Interviewer: The target is a RidA family protein from Microbacterium sp. KSW4-10, with this sequence: MERTPVNPVAWSQQMGFHQGEVVSGQERTLYISGQTAMSRDGRPEHEGDLAAQLALATDNLEAVLSEAGMTLANLIRLNVYTTDVDALFPHYGVLAGRLGAAGVAPTTTMLGVARLAIPGQMVELEGTAVA

The starting binder is an antibody Fv: VH: DVQLQESGPSLVKPSQTLSLTCSVTGDSITSDLWSWIRKFPGNRLEYMGYVSSSGRTYYNPSLKSRISITRDTSKNQYYLDLNSVTTEDTATYYCANSPYGYWGQGTLVTVSA VL: DIVLTQSPATLSVTPGNSVSLSCRASQSVDKNLHWYQQKSHESPRLLIKFTSQSLSGIPSRFSGSGSGTDFTLSINSVETEDFGMYFCQQLYLLPLTFGGGTKLEIK

In silico complex, binder last:
Amino acid sequence: MERTPVNPVAWSQQMGFHQGEVVSGQERTLYISGQTAMSRDGRPEHEGDLAAQLALATDNLEAVLSEAGMTLANLIRLNVYTTDVDALFPHYGVLAGRLGAAGVAPTTTMLGVARLAIPGQMVELEGTAVA
Amino acid sequence: DVQLQESGPSLVKPSQTLSLTCSVTGDSITSDLWSWIRKFPGNRLEYMGYVSSSGRTYYNPSLKSRISITRDTSKNQYYLDLNSVTTEDTATYYCANSPYGYWGQGTLVTVSA
Amino acid sequence: DIVLTQSPATLSVTPGNSVSLSCRASQSVDKNLHWYQQKSHESPRLLIKFTSQSLSGIPSRFSGSGSGTDFTLSINSVETEDFGMYFCQQLYLLPLTFGGGTKLEIK
């Protein structure tokens, strides 16, 4: 498998993502459902605490990867949905630190949304991984 | 600066449970991943597993039925339990932080009758 | 599991000379390979992360190169403090795995 970053401009790399990425010769593709701050038993956690929600959502994303024998380094695509982009940015280091520690810069989109499906959840992470 | 220190018994009898503590200072165990790694005689290193910032765990499949990693966030400690040990579990046990730039000093555990 | 094969198992060198240590992976690990030094009675010390990235506090004589399956740690002008064990580790797929090590010793 080969991954080739595609950056016609450079500015996104200092923000921790590539403009695009060509993937060829992968054997497995993992599509990851949106991850929110849900406990192991399916209970919403950390209402009103966006930093704690992002930390748990990141752990849940990594748990899906781990179950497939993958790591955060296998991410090629990341979508970040939040109910309040301005409130999320001061806490984004929670996720960005984990991605940096894994040496990965997935193609990334962050969007503000009117609400998430589960009441009280303020951030949701959706990813695609390859190996 | 993050510091990790292993503690626990240096001698365990076969069939018993090996239990170790990692005490962490300089950072909260509610951030990053916190791992156990062991080094066998003859310099072979084995990654055993981790506990995540939210308390989720990963275990090496080679140890899955015998290993448990837990934590106590109020003490800033995380723990290794390895059940049903044999002499093949004799090793130096390390705790470590992602991206593995911080390691404890290691503790030798001998499994002997 | 990804097997990392380090060669040579032992490398004897006169201080002042340069050396290269090899780590070969059984399948691609992209650039997700770290190098560690372990001296007697010490814990492992991270030397190089992600194949070639340097770290604060590590002498510049240590450098790394490679990608995919073939990786090299280079030590330019070996010093007496550099003798000890060197390990590679892949952080790409679970379980994480280590190489068998290369012992660097004085000739």

Where does it sit?

Designer: Across a largely helical patch and its adjoining loops. All structures and binding outcomes here come from computer prediction, not measurement. HC and LC mark the binder's heavy and light chains, each numbered sequentially, and residues without either label belong to the target.

The heavy chain's CDR-H2 region faces Asp59, Asn60 and Ser66, with Arg40 nearby. The light chain's CDR-L3 follows the stretch from Gly69 to Asn74, while CDR-L1 and CDR-L2 meet Ala102 and Gly103. Each round is compared with the reference, the best design up to that point.

Interviewer: What happens with LC Ser28 to Thr, in CDR-L1?

Designer: The modelled interaction is essentially unchanged. Both residues only graze Met1, so the added methyl group has little to work with. HC Arg56 picks up packing against Arg40, but the starting design remains the reference.

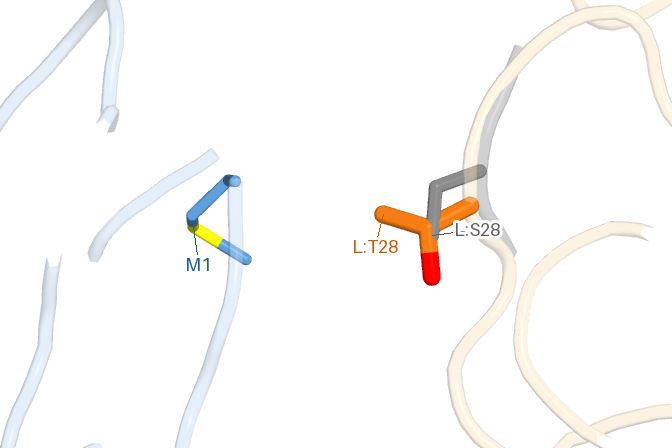
LC Ser28 to Thr beside Met1, with the old side chain gray, the new one orange and the target blue. Dashes in these pictures mark polar contacts in a single prediction; the discussion ignores those that don't recur across predictions.

Interviewer: And LC Phe50 to Trp, in CDR-L2?

Designer: It comes out far behind in the prediction. The phenylalanine lies against Ala102 and Gly103, whereas the tryptophan variant has no reliable placement on the target. Such small residues bring the target's backbone close, and there may be no room for a double ring.

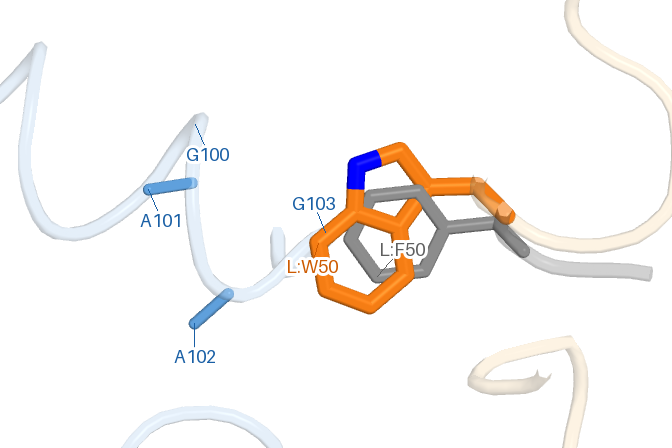
LC Phe50 to Trp, with target residues Gly100 through Gly103.

Interviewer: How does LC Tyr92 to Met fare, in CDR-L3?

Designer: It is expected to be a much weaker binder. The tyrosine rests on Ala73 and Asn74, hydrogen-bonds to Asn74, and uses its backbone to bond with Thr71. With methionine, the complex becomes uncertain. A flexible chain probably cannot replace a flat ring with a polar tip.

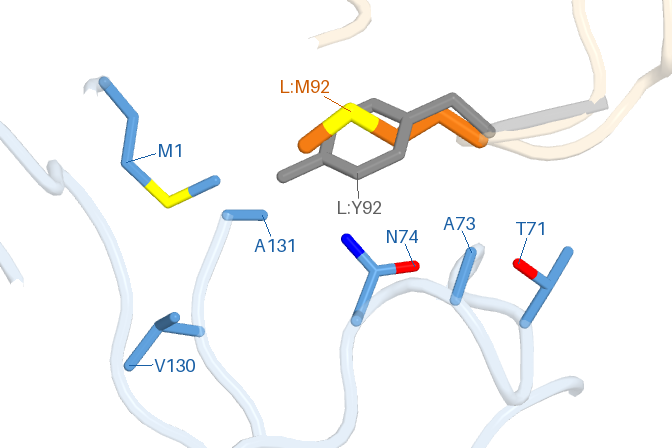
LC Tyr92 to Met, with Thr71, Ala73 and Asn74 among the target residues shown.

Interviewer: What about HC Ser52 to Gly, in CDR-H2?

Designer: The modelled interaction gets far weaker. The serine hydrogen-bonds to Asp59, and with glycine no convincing arrangement emerges. Glycine both removes the hydroxyl and frees the backbone, so a loosened loop could be part of the cost.

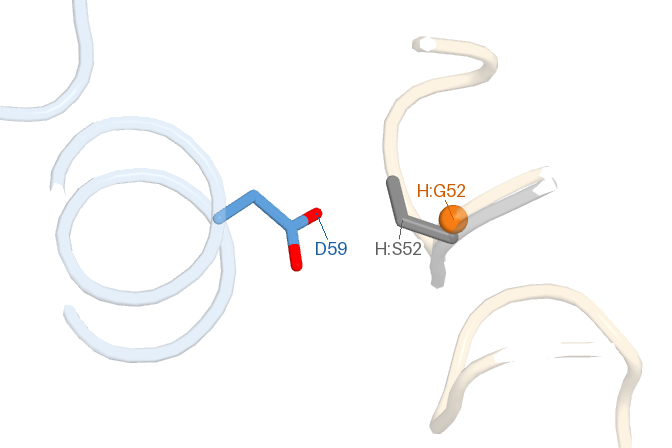
HC Ser52 to Gly, with the target's Asp59.

Interviewer: Two positions along, HC Ser54 to Pro?

Designer: This falls far behind in the prediction. The serine packs against Asp59 and hydrogen-bonds to it through both side chain and backbone. Proline has neither a hydroxyl nor a backbone NH to offer a carboxylate, which may be why this variant has no dependable fit.

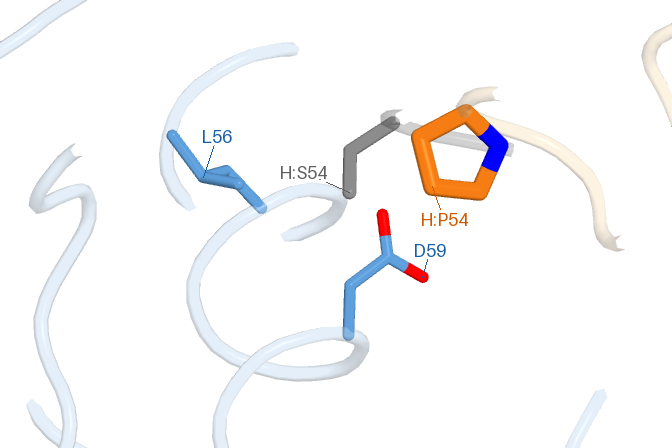
HC Ser54 to Pro, near the target's Leu56 and Asp59.

Interviewer: What does HC Arg56 to Asp do, in the same loop?

Designer: A much weaker binder is expected. The arginine hydrogen-bonds to Asn60 but sits near the like-charged Arg40, so reversing its charge could look attractive. Yet the aspartate variant cannot be placed with confidence. It may be too short to reach Asn60, and it would put negative charge near Asp59.

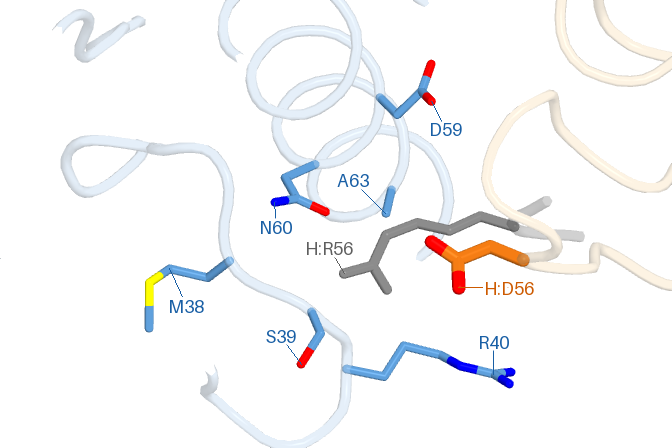
HC Arg56 to Asp, with target neighbours including Arg40, Asp59 and Asn60.

Interviewer: And HC Ser54 to Ala?

Designer: The modelled interaction weakens sharply, and the serine's hold on Asp59 gives way to an uncertain complex. Alanine keeps the backbone NH and is nearly serine's size, which suggests that the position needs a polar donor.

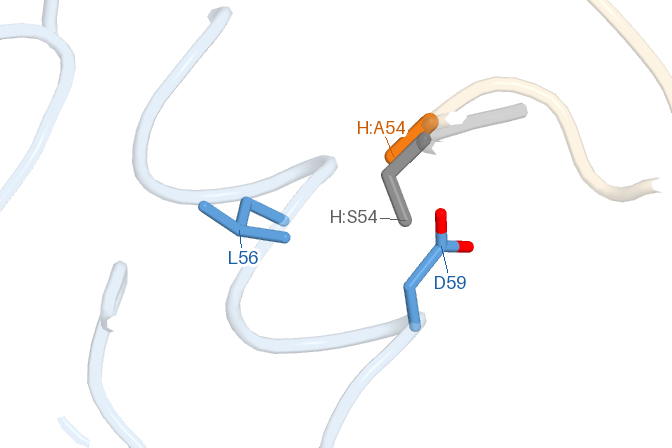
HC Ser54 to Ala, alongside the target's Leu56 and Asp59.

Interviewer: How about HC Tyr58 to Arg, also in CDR-H2?

Designer: It lands far behind in the prediction, with no trustworthy binding arrangement. The tyrosine only brushes Ser66, so its target contacts don't explain the loss. We keep the starting design.

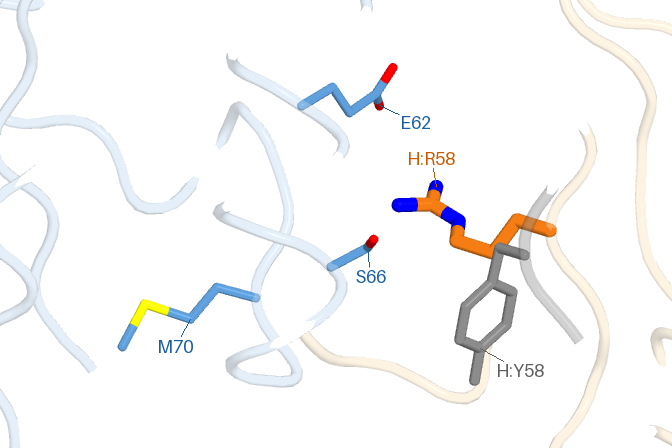
HC Tyr58 to Arg, with the target's Glu62, Ser66 and Met70.

Interviewer: What comes of LC Phe50 to Ile?

Designer: It comes out ahead in the prediction and becomes the reference. Isoleucine still packs against Gly103, though it gives up the phenylalanine's contact with Ala102. Together with the tryptophan result, this suggests that a compact hydrophobic side chain fits this loop more comfortably than a ring.

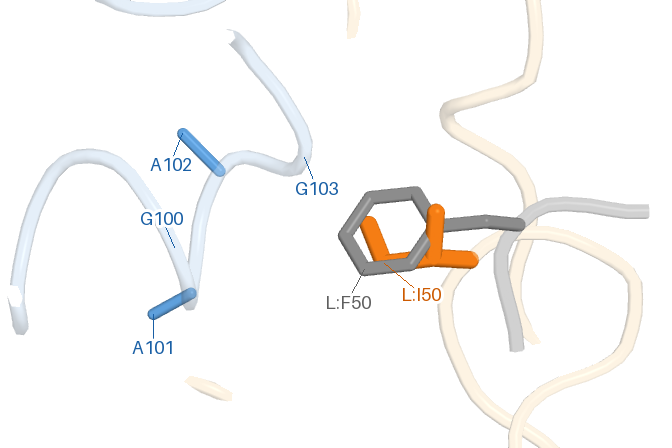
LC Phe50 to Ile, facing the target's Gly100 through Gly103.

Interviewer: On that reference, what does HC Ser52 to Gly do?

Designer: Again, it is expected to be a far weaker binder. The serine's hydrogen bond to Asp59 goes, and the glycine makes no consistent contact with the target. The light-chain change does not make this substitution tolerable.

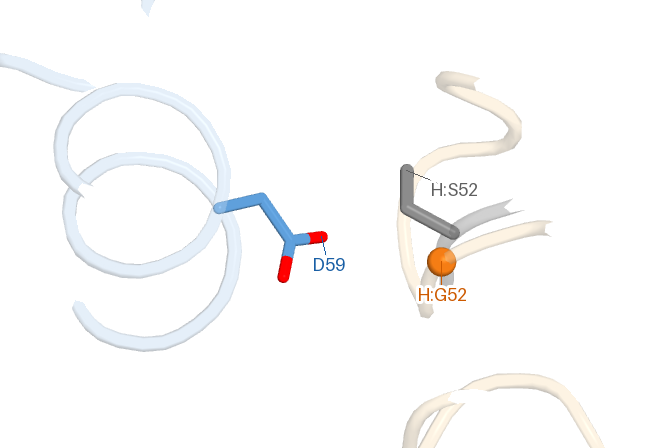
HC Ser52 to Gly, next to the target's Asp59.

Interviewer: And LC Asn32 to Gln, in CDR-L1?

Designer: The two finish about level in the prediction. Both amides hydrogen-bond to the backbone of Ala102, and the longer glutamine also packs against Ala73. That added contact brings no evident benefit, so asparagine stays.

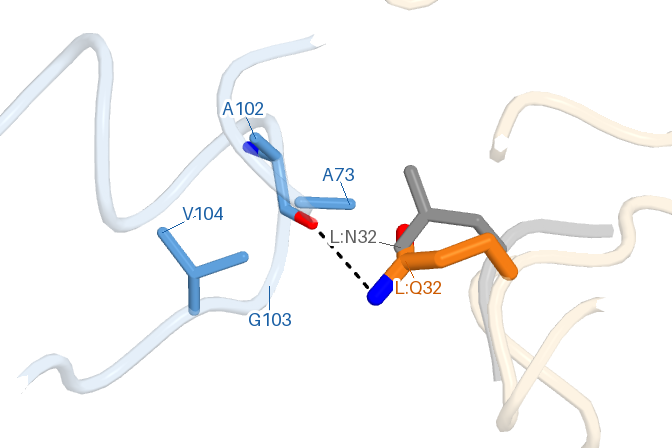
LC Asn32 to Gln, with the target's Ala73, Ala102, Gly103 and Val104.

Interviewer: What about LC Tyr92 to Leu?

Designer: The modelled interaction becomes much weaker. In this reference the tyrosine covers Ala73 and Asn74 while its backbone bonds to Thr71, but leucine leaves the binder's position unresolved. As with methionine, hydrophobicity alone seems insufficient.

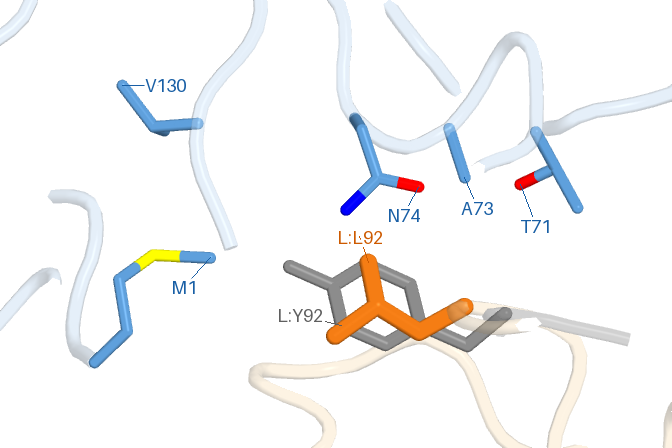
LC Tyr92 to Leu, with target residues including Thr71, Ala73 and Asn74.

Interviewer: How does HC Ser54 to Arg turn out?

Designer: Predicted binding holds about steady, so the serine is retained. Arginine gives up the serine's hydrogen bond to Asp59 but still packs there, reaches Leu56 and hydrogen-bonds to His46. Meanwhile, HC Arg56 trades its bond to Asn60 for a salt bridge with Asp59 and packing on Glu62 and Ala63, and HC Tyr50 loses its bond to Ser66. The gains and losses plausibly cancel. Unlike alanine or proline, arginine has polar groups that can find another partner.

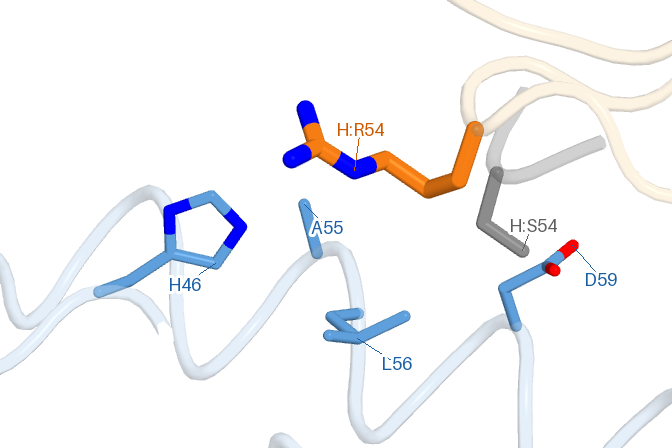
HC Ser54 to Arg, with the target's His46, Ala55, Leu56 and Asp59.

Interviewer: And HC Tyr50 to Phe, at the start of CDR-H2?

Designer: The modelled interaction hardly shifts, and the reference stands. Without the hydroxyl, the hydrogen bond to Ser66 dwindles to a faint touch, while HC Arg56 gains packing on Ala63. That bond appears dispensable, at least with the ring in place.

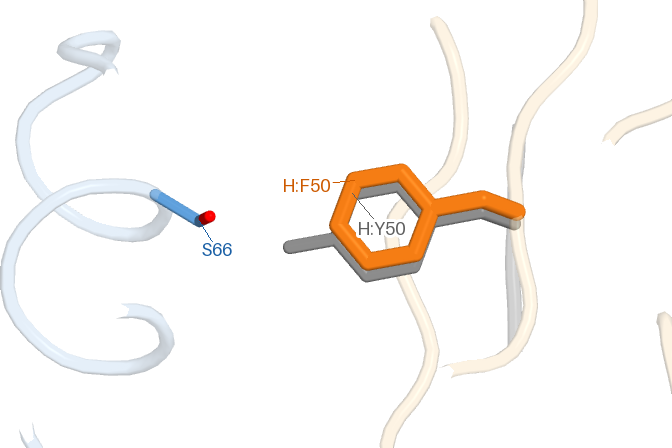
HC Tyr50 to Phe, beside the target's Ser66.

Interviewer: What happens with HC Arg56 to His?

Designer: It is expected to be a stronger binder, and we carry it forward. Histidine keeps the hydrogen bond to Asn60 and packs against Arg40 and Ala63. Being mostly neutral, it probably relieves the repulsion from Arg40 without bringing negative charge near Asp59, as aspartate would. Elsewhere, HC Leu33 now packs on Glu62, and HC Tyr100 on Ala101.

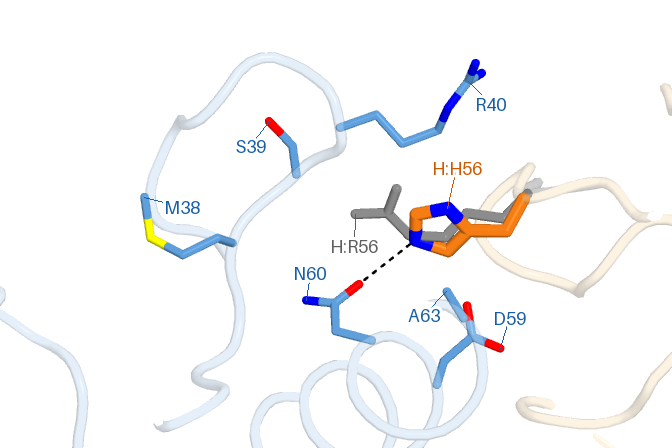
HC Arg56 to His, among target residues including Arg40, Asn60 and Ala63.

Interviewer: How about LC Leu91 to Ser, in CDR-L3?

Designer: The modelled interaction gets stronger, making this the new reference. Both residues hydrogen-bond to Thr71 through their backbone, so the direct contact doesn't explain the gain. The smaller side chain may let the neighbouring loops resettle, since HC Tyr100 gains a hydrogen bond to the backbone of Ala101. HC Ser52 loses its bond to Asp59, which hints that glycine's cost there involves more than that bond.

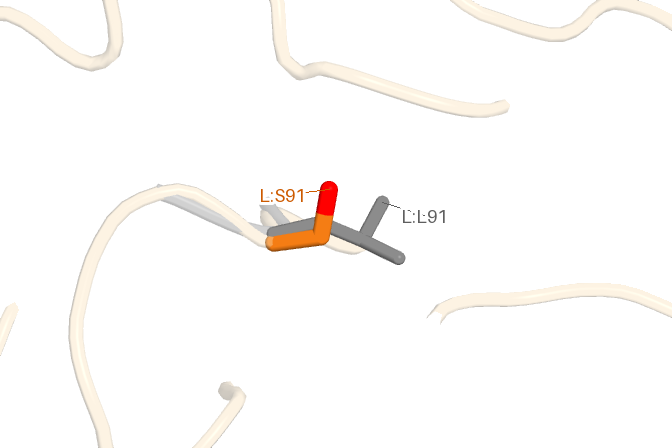
LC Leu91 to Ser, with no target residue near enough to be drawn.

Interviewer: With that serine in place, what does LC Tyr92 to Leu do?

Designer: It comes out behind in the prediction, so tyrosine stays. Leucine preserves the backbone bond to Thr71 and the packing on Ala73, but loses both the packing and the hydrogen bond with Asn74. LC Asn32 also loses its bond to the Ala102 backbone, so the tyrosine may help position its neighbours as well.

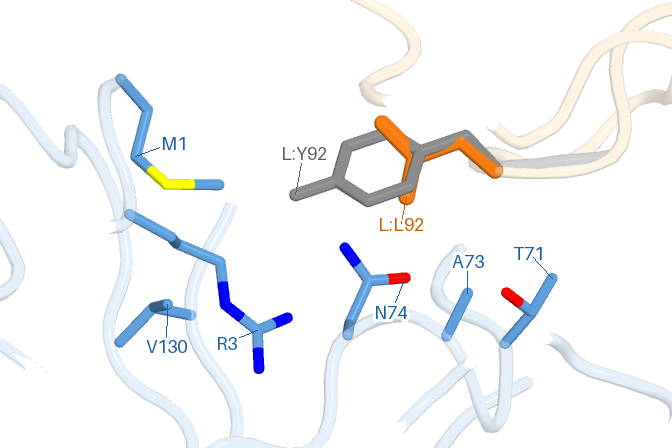
LC Tyr92 to Leu, shown with target residues including Thr71, Ala73 and Asn74.

Interviewer: Which design is best overall?

Designer: The one combining LC Phe50 to Ile, HC Arg56 to His and LC Leu91 to Ser. It comes out far ahead of the start in the prediction, with a confidently modelled interface.

Its sequence is: VH: DVQLQESGPSLVKPSQTLSLTCSVTGDSITSDLWSWIRKFPGNRLEYMGYVSSSGHTYYNPSLKSRISITRDTSKNQYYLDLNSVTTEDTATYYCANSPYGYWGQGTLVTVSA VL: DIVLTQSPATLSVTPGNSVSLSCRASQSVDKNLHWYQQKSHESPRLLIKITSQSLSGIPSRFSGSGSGTDFTLSINSVETEDFGMYFCQQSYLLPLTFGGGTKLEIK

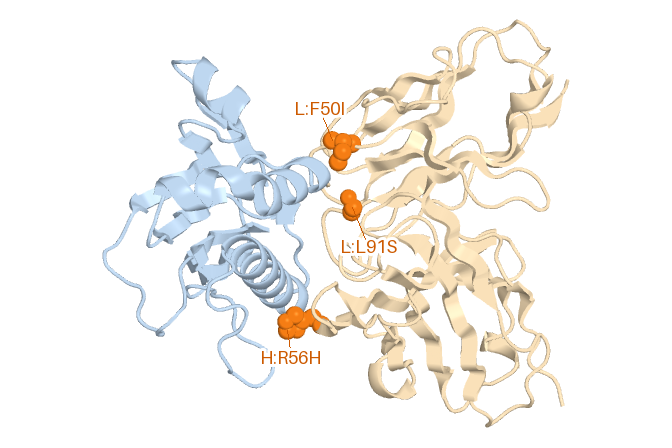
The whole final complex, with the target pale blue, the binder pale orange and side chains that differ from the start as orange spheres.

Interviewer: So what does this target want from a binder?

Designer: Around Asp59, the predictions favor hydrogen-bond donors, supplied by HC Ser53 and HC Ser54, with serine also kept at HC position 52. Between Arg40 and Asn60, they favor histidine at HC position 56, which can pack and hydrogen-bond with little charge.

Along Gly69 to Asn74, the modelled interface rests on CDR-L3 backbone bonds, packing by LC Leu93 and LC Leu94, and the ring of LC Tyr92, with a small serine preferred at LC position 91. Along Ala101 to Gly103, it pairs a compact hydrophobe at LC position 50 with bonds to the target's backbone from HC Tyr100 and an amide at LC position 32.

The predictions argue against tryptophan at LC position 50 and against methionine or leucine in place of LC Tyr92. In CDR-H2, they disfavor glycine for HC Ser52, alanine or proline for HC Ser54, aspartate at HC position 56, and arginine for HC Tyr58.